Substitutions in a minibinder against GreA

The target is transcription elongation factor GreA from the Patescibacteria group.

Target sequence: MTDDVQYMTQQKLDNLKAELDELENEKTPAIAKRIDEAKQMGDLSENAEYHAARDEMSWAKSRVIELKNLLDNAEIISEGKSSFVQIGSTVTVKINGKEKDYTIVGAQEADPVSGKISNESPLGSAFLGREKNEEIQVTLPSGVQVYKIVDIK

Starting binder: QSEFLRYLYRQIEKAENEEEAEERLELVYRILEEKVTDPKLFRRYRKYVADYFIFYGNELEERENQ

A model of the two together, with the target as the first chain:
Amino acid sequence: MTDDVQYMTQQKLDNLKAELDELENEKTPAIAKRIDEAKQMGDLSENAEYHAARDEMSWAKSRVIELKNLLDNAEIISEGKSSFVQIGSTVTVKINGKEKDYTIVGAQEADPVSGKISNESPLGSAFLGREKNEEIQVTLPSGVQVYKIVDIK
Amino acid sequence: QSEFLRYLYRQIEKAENEEEAEERLELVYRILEEKVTDPKLFRRYRKYVADYFIFYGNELEERENQ
């Protein structure tokens, strides 16, 4: 677990930090107060609110652990141009005589409709580490497509 | 596995244009959610159909451009 690198943009990193801050400094103190207040109330109120607050605290603490692990293993994707395709790169490819842009992203950000390809998919993984002017062959049941890398942004 | 994945690809291949292909992709994702309970297998199939959508979208574009 501690050796897993988590590639992300600066904006994603900032969002995760903001979520962690909210959980630690606003939500968990508020939940703890609700637990204490439920303990002071009568049987019916204590049962329902107490269990809800305990469940929320359990989720919140698990999320904090997850966020800290993600942040401890975070690697910021470079925004500058690279000579090699990496996670975060936008590649311009030539396919069927037409140029298209694809962005290589982490699996959580994949969206094929907008051209965001998972680094873990067959196509995305085939682009990683490639250079300008390389050709990538993809064999599918309906045939072969050849992608030529024209530019890496 | 192979036959199910081929069936999913055929659903996308029914599209005659890019807008229909997007609708078909959503249908395929719903089929995956309903039929595949193993999270690891689900994520694998989702990646494969996403790649196929890109592939088939390129084929549709070529047909339209003449």

All structures and binding changes here are computed from modelled interfaces, not measured.

1. Problem: Imagine the starting binder with Y to M at position 9 and Y to A at position 52. Y9, in its first helix, rests on target P141; Y52, in its third, grazes target S142. How would affinity compare? Solution: Predicted affinity is higher, making this the current lead. M9 keeps P141, A52 grazes target L140, and binder Y48 and D51 gain packing on L140. Less bulk may let the helix settle closer, though neither substitution is isolated.

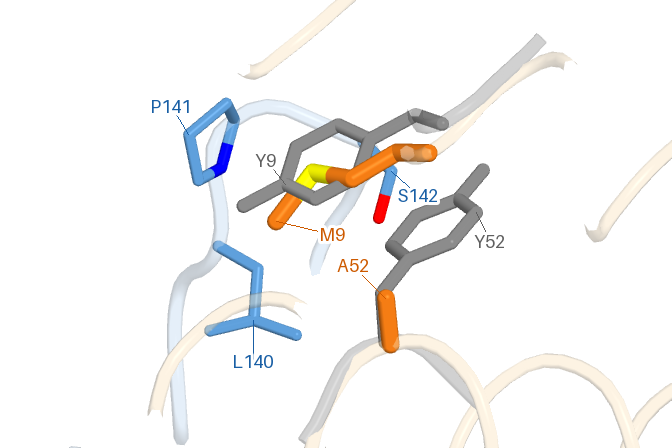
Y to M at position 9 and Y to A at 52 near target L140, P141 and S142, with old side chains gray, new ones orange and target residues blue. Throughout, dashed lines are the polar contacts of just the one model drawn; a bond that most other predictions lack is treated as absent in the text.

2. Problem: Does A to Y at position 52 with F to R at position 55 improve affinity? A52 brushes target L140; F55 lies against target V138, L140, Q145, Y147 and their neighbors. Solution: No, predicted affinity drops sharply, and the lead stands. No reliable pose emerges. The starting binder accommodates Y52, so the likelier cause is a charge on a largely hydrophobic patch.

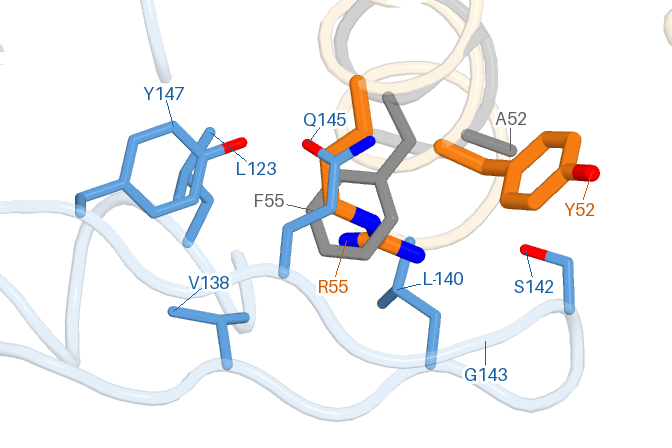
F to R at position 55 and A to Y at 52, with target V138, L140 and Y147.

3. Problem: What would you expect from E to Q at position 13 and F to E at position 42? E13 skims target S142, and F42 has no lasting contact. Solution: Expect roughly unchanged binding; neither is kept. Q13 still skims S142 and E42 stays free, suggesting that both are peripheral.

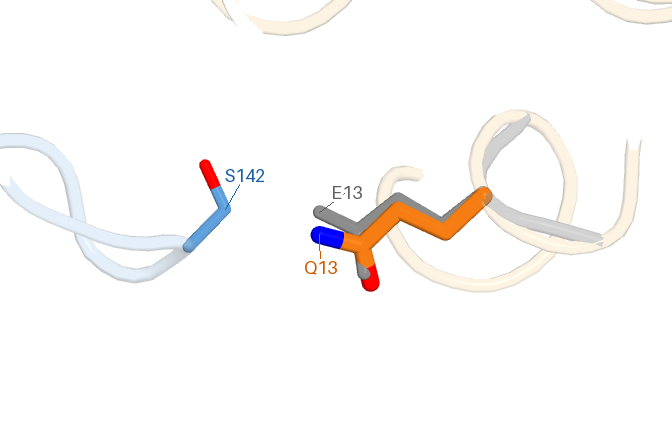
E to Q at position 13, beside target S142.

4. Problem: Imagine M to L at position 9 and E to P at position 61. M9 sits on target P141, and E61 forms a salt bridge with target K100. How would affinity compare? Solution: Predicted affinity is far lower, so both are dropped. The model cannot place the binder confidently. Proline is the likelier culprit, since it removes the charge and tends to break helices.

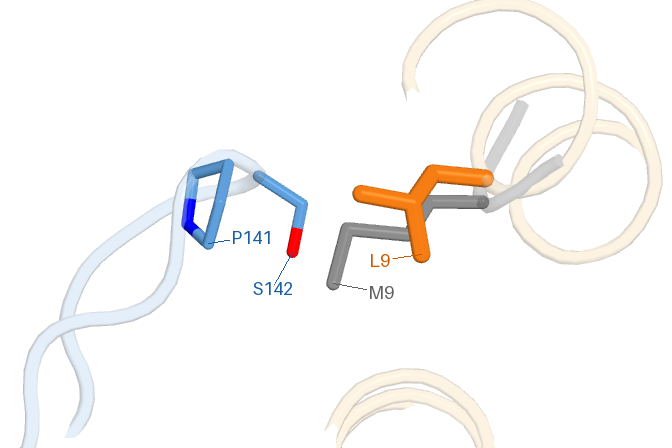
M to L at position 9, near target P141 and S142.

5. Problem: Does K to G at position 47 with E to A at position 64 improve affinity? K47 leans on target S121 and pairs with target E120; E64 has no stable contact. Solution: Yes, predicted affinity improves, and this becomes the current lead. G47 only grazes S121 and P122, while binder R43 takes over the E120 salt bridge and M9 reaches target L140. A64 makes no steady contact. Removing the lysine may relieve crowding, although A64 could contribute.

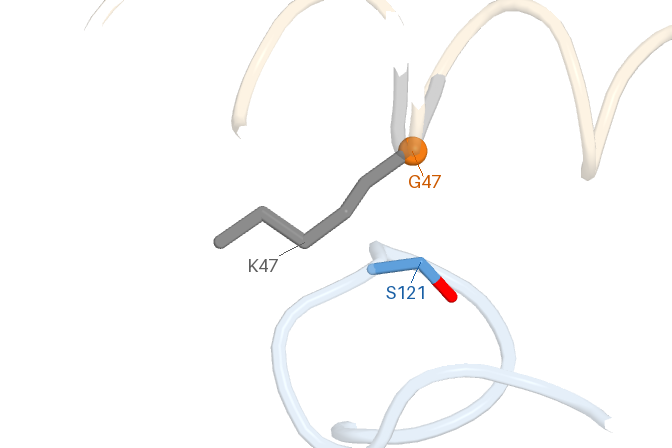
K to G at position 47, beside target S121.

6. Problem: What would you expect from E to F at position 22 and F to V at position 53? E22, in the second helix, touches target V113; F53 covers target P112 and V113. Solution: Expect much weaker binding; the lead stays. No dependable pose is found. Valine may be too short to cover this patch, or F22 too bulky beside it.

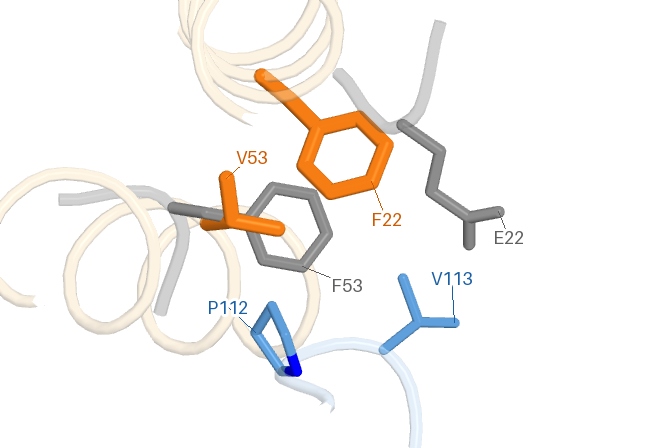
F to V at position 53 and E to F at 22, with target P112 and V113.

7. Problem: Imagine M to L at position 9 and G to A at position 47. M9 contacts target L140 and P141; G47 lightly touches target S121 and P122. How would affinity compare? Solution: Predicted affinity is comparable, and neither is adopted. L9 retains only P141, and A47 nestles against S121. Both seem tolerated, which supports blaming the proline in step 4.

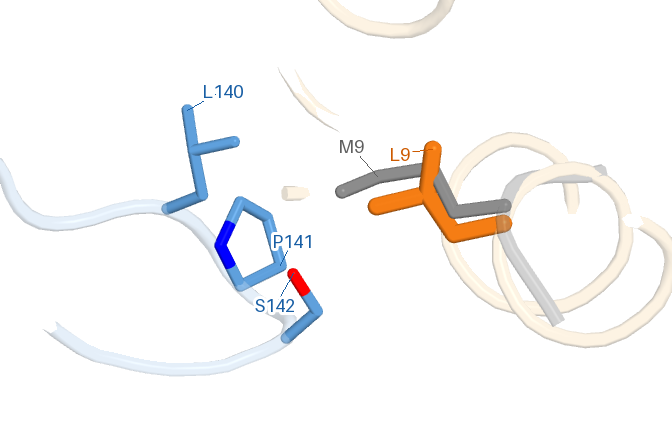
M to L at position 9, near target L140, P141 and S142.

8. Problem: Does D to E at position 51 with E to K at position 59 improve affinity? D51 hydrogen-bonds to target S121 and the L123 backbone, and lies against L123 and L140; E59 brushes target Q145. Solution: No, predicted affinity falls steeply, and the lead holds. The pose becomes uncertain. An extra methylene probably misplaces the hydrogen-bonding carboxylate, though the charge reversal at 59 may matter too.

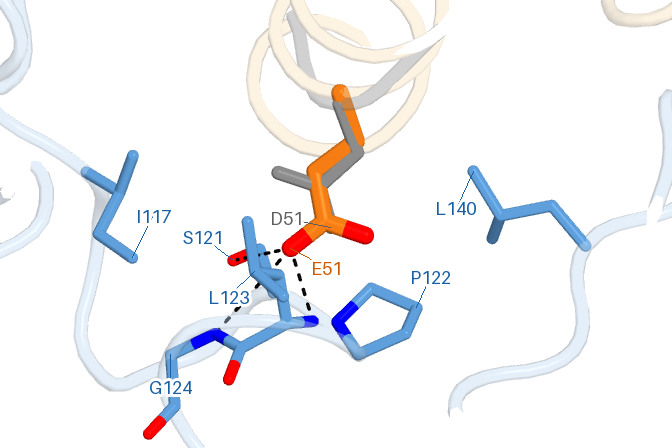
D to E at position 51, with target S121, L123 and L140.

9. Problem: What would you expect from I to A at position 54 and F to R at position 55? I54 sits among target Y102, P112, I117 and L123; F55 covers the patch around target L140, and its backbone hydrogen-bonds to Q145. Solution: Expect far weaker binding; both are discarded. No convincing pose appears. Two neighboring hydrophobic anchors go at once, and either loss might suffice.

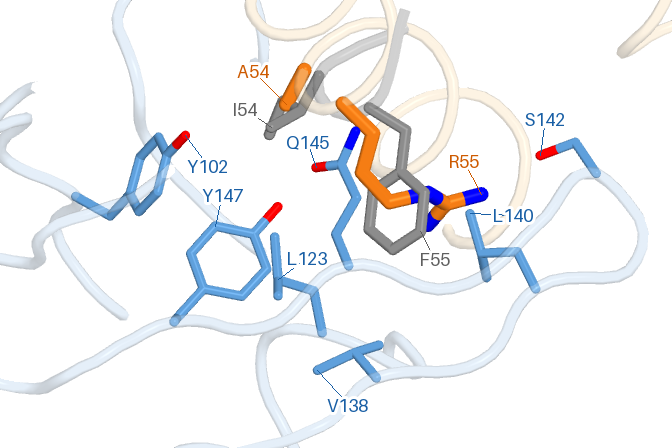
F to R at position 55 and I to A at 54, with target Y102, L123, L140 and Y147.

10. Problem: Imagine L to N at position 25 and N to S at position 58. L25 grazes target P112 and V113; N58 touches target I95 and hydrogen-bonds to K100, Q145 and Y147. How would affinity compare? Solution: Predicted affinity is much lower, so the lead is unchanged. The model settles on no clear pose. Serine is probably too short to bridge those partners, and N25 may loosen the binder's own packing.

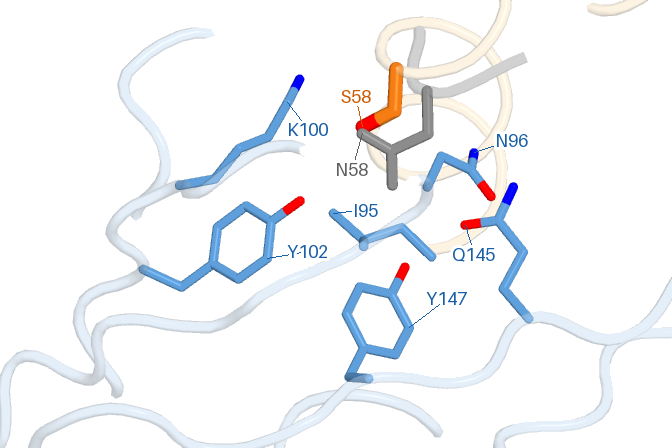
N to S at position 58, with target K100, Q145 and Y147.

11. Problem: Does E to K at position 13 with R to Q at position 46 improve affinity? In the current lead, E13 hydrogen-bonds to target S142 and R46 skims target A107. Solution: No, predicted affinity is steady, and neither is kept. K13 merely brushes S142, Q46 loses contact, and binder F55 picks up target G143. These edge contacts appear dispensable.

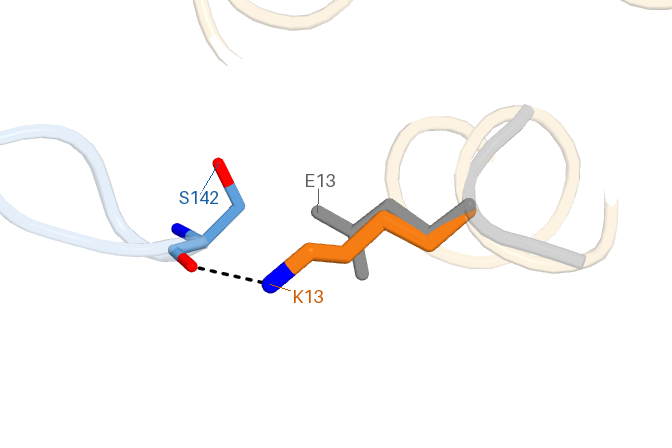
E to K at position 13, beside target S142.

12. Problem: What would you expect from P to Y at position 39 and F to L at position 53? P39 has no regular target contact, while F53 rests on target P112 and V113. Solution: Expect similar binding; the lead remains. Y39 reaches target E66 and L70, and L53 keeps only P112. Leucine may be an adequate hydrophobic substitute, or the new tyrosine contacts may offset a loss.

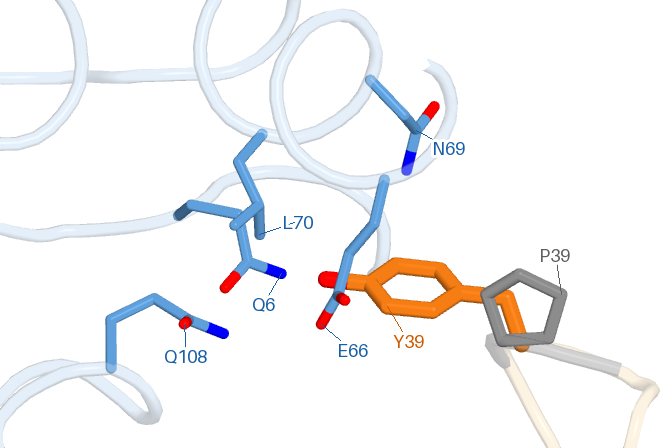
P to Y at position 39, near target E66 and L70.

13. Problem: Imagine A to G at position 52 and I to D at position 54. A52 grazes target L140; I54 fills the pocket of target Y102, P112, I117 and L123. How would affinity compare? Solution: Predicted affinity is lower, and both are dropped. G52 still grazes L140. D54 forms a salt bridge with target K100 and a hydrogen bond with Y102 but leaves the other pocket residues, and binder F55 and N58 each lose a hydrogen bond. The polar gains apparently cannot repay the lost burial, and glycine may also weaken the helix.

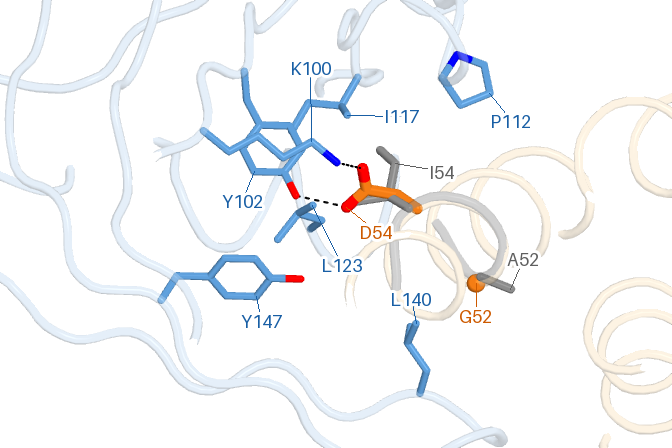
I to D at position 54 and A to G at 52, with target K100, Y102, I117 and L123.

14. Problem: Does F to E at position 42 with Y to W at position 48 improve affinity? F42 makes no lasting contact; Y48 lies on target P122, L140 and P141. Solution: Yes, predicted affinity improves, giving a new current lead. W48 keeps the same partners and E42 stays free, while binder M9 and D51 lose L140. Since E42 brought no evident gain in step 3, the larger ring probably helps by covering this nonpolar surface more fully.

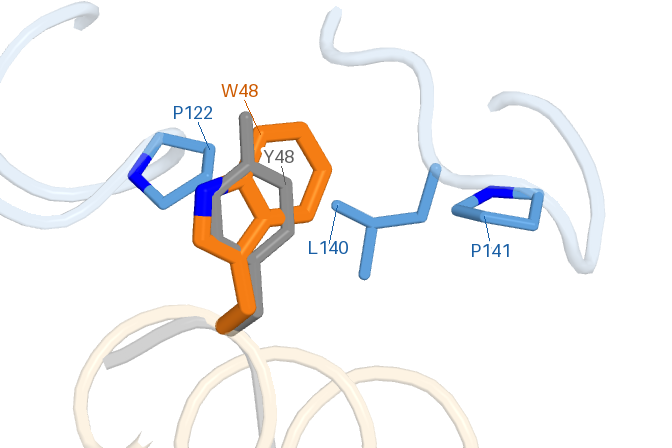
Y to W at position 48, with target P122, L140 and P141.

15. Problem: What would you expect from E to T at position 22 and Y to R at position 29? E22 rests against target V113, and Y29 brushes target P112. Solution: Expect much weaker binding; the lead stands. No trustworthy pose results. Such modest contacts do not explain the size of the loss; the second helix may matter for supporting the third.

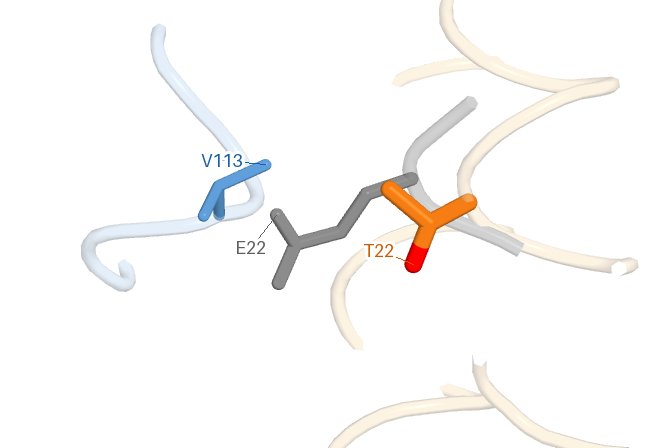
E to T at position 22, beside target V113.

16. Problem: Imagine Q to M at position 1 and E to Q at position 13. Q1, at the binder's tip, has no steady contact; E13 skims target S142. How would affinity compare? Solution: Predicted affinity is about the same, so neither is adopted. M1 reaches target P141, Q13 hydrogen-bonds to S142 and M9 regains L140, but W48 loses P141. The contacts may simply trade off.

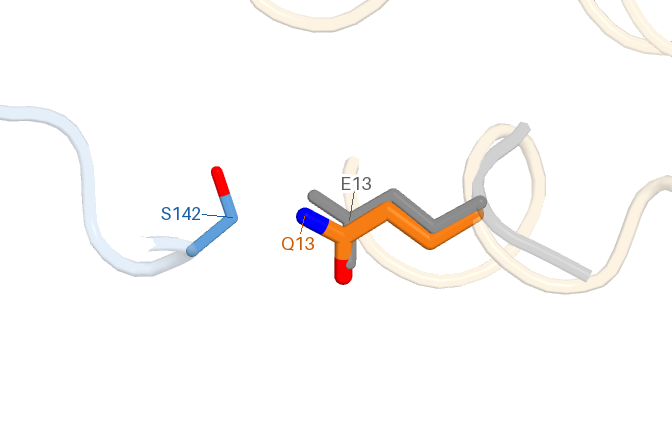
E to Q at position 13, next to target S142.

17. Problem: Does R to M at position 6 with E to Q at position 13 improve affinity? R6 grazes target P141, and E13 grazes target S142. Solution: No, predicted affinity holds level, and the lead stays. M6 settles on P141 and Q13 hydrogen-bonds to S142. Extra contacts on this loop seem to add little, perhaps because it is exposed to water.

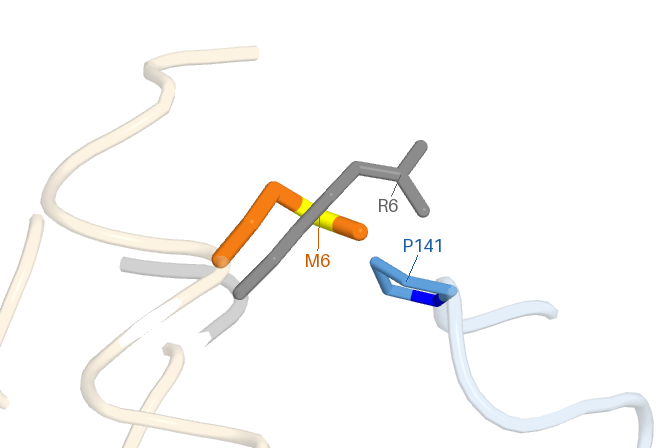
R to M at position 6, beside target P141.

18. Problem: What would you expect from G to A at position 47 and F to R at position 53? G47 skims target S121 and P122; F53 covers target P112 and V113. Solution: Expect far weaker binding; neither is kept. A47 meets S121 and R53 retains P112, but both R53 and binder E22 lack contact with V113, and W48 loses P141. A47 was tolerated in step 7, so a charge on this hydrophobic patch is the likelier cause.

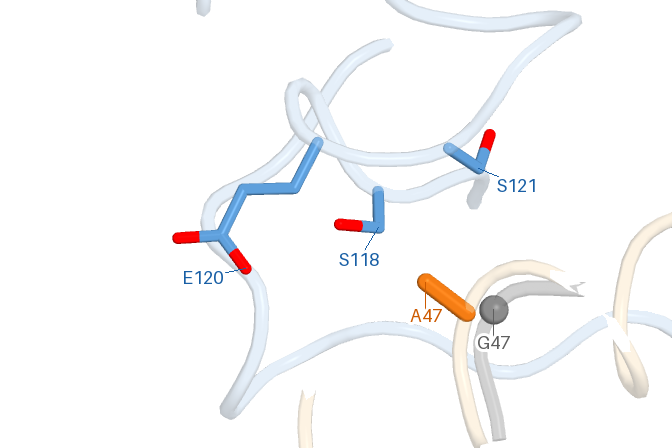
G to A at position 47, near target S118, E120 and S121.

The best design overall comes from step 14 and is predicted to bind far better than the start, with a confidently modelled interface. It carries M9 and A52 from step 1, G47 and A64 from step 5, and E42 and W48 from step 14.

Final binder: QSEFLRYLMRQIEKAENEEEAEERLELVYRILEEKVTDPKLERRYRGWVADAFIFYGNELEERANQ

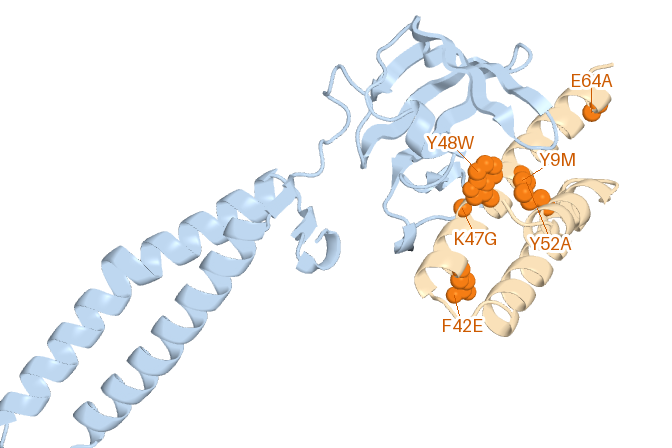
The final complex, with the target pale blue, the binder pale orange and side chains that differ from the start as orange spheres.

The predictions favor an interface carried by the binder's third helix, although paired substitutions leave individual credit uncertain. They favor hydrophobic side chains at four positions: W48 over target P122, L140 and P141; F53, or perhaps leucine, on target P112; I54 in the pocket lined by target Y102, I117 and L123; and F55 against target V138, L140 and Y147.

Around these, they favor polar groups of suitable length: D51 for target S121 and the L123 backbone, N58 for target K100, Q145 and Y147, and R43 and E61 for salt bridges to target E120 and K100. Small residues suit binder positions 47 and 52, position 9 accepts methionine or leucine, and positions 1, 6, 13 and 46 appear permissive. The predictions argue against charges at 53 to 55, shrinking the hydrophobic anchors, resizing D51 or N58, proline at 61, and disturbing E22, L25 and Y29 in the second helix.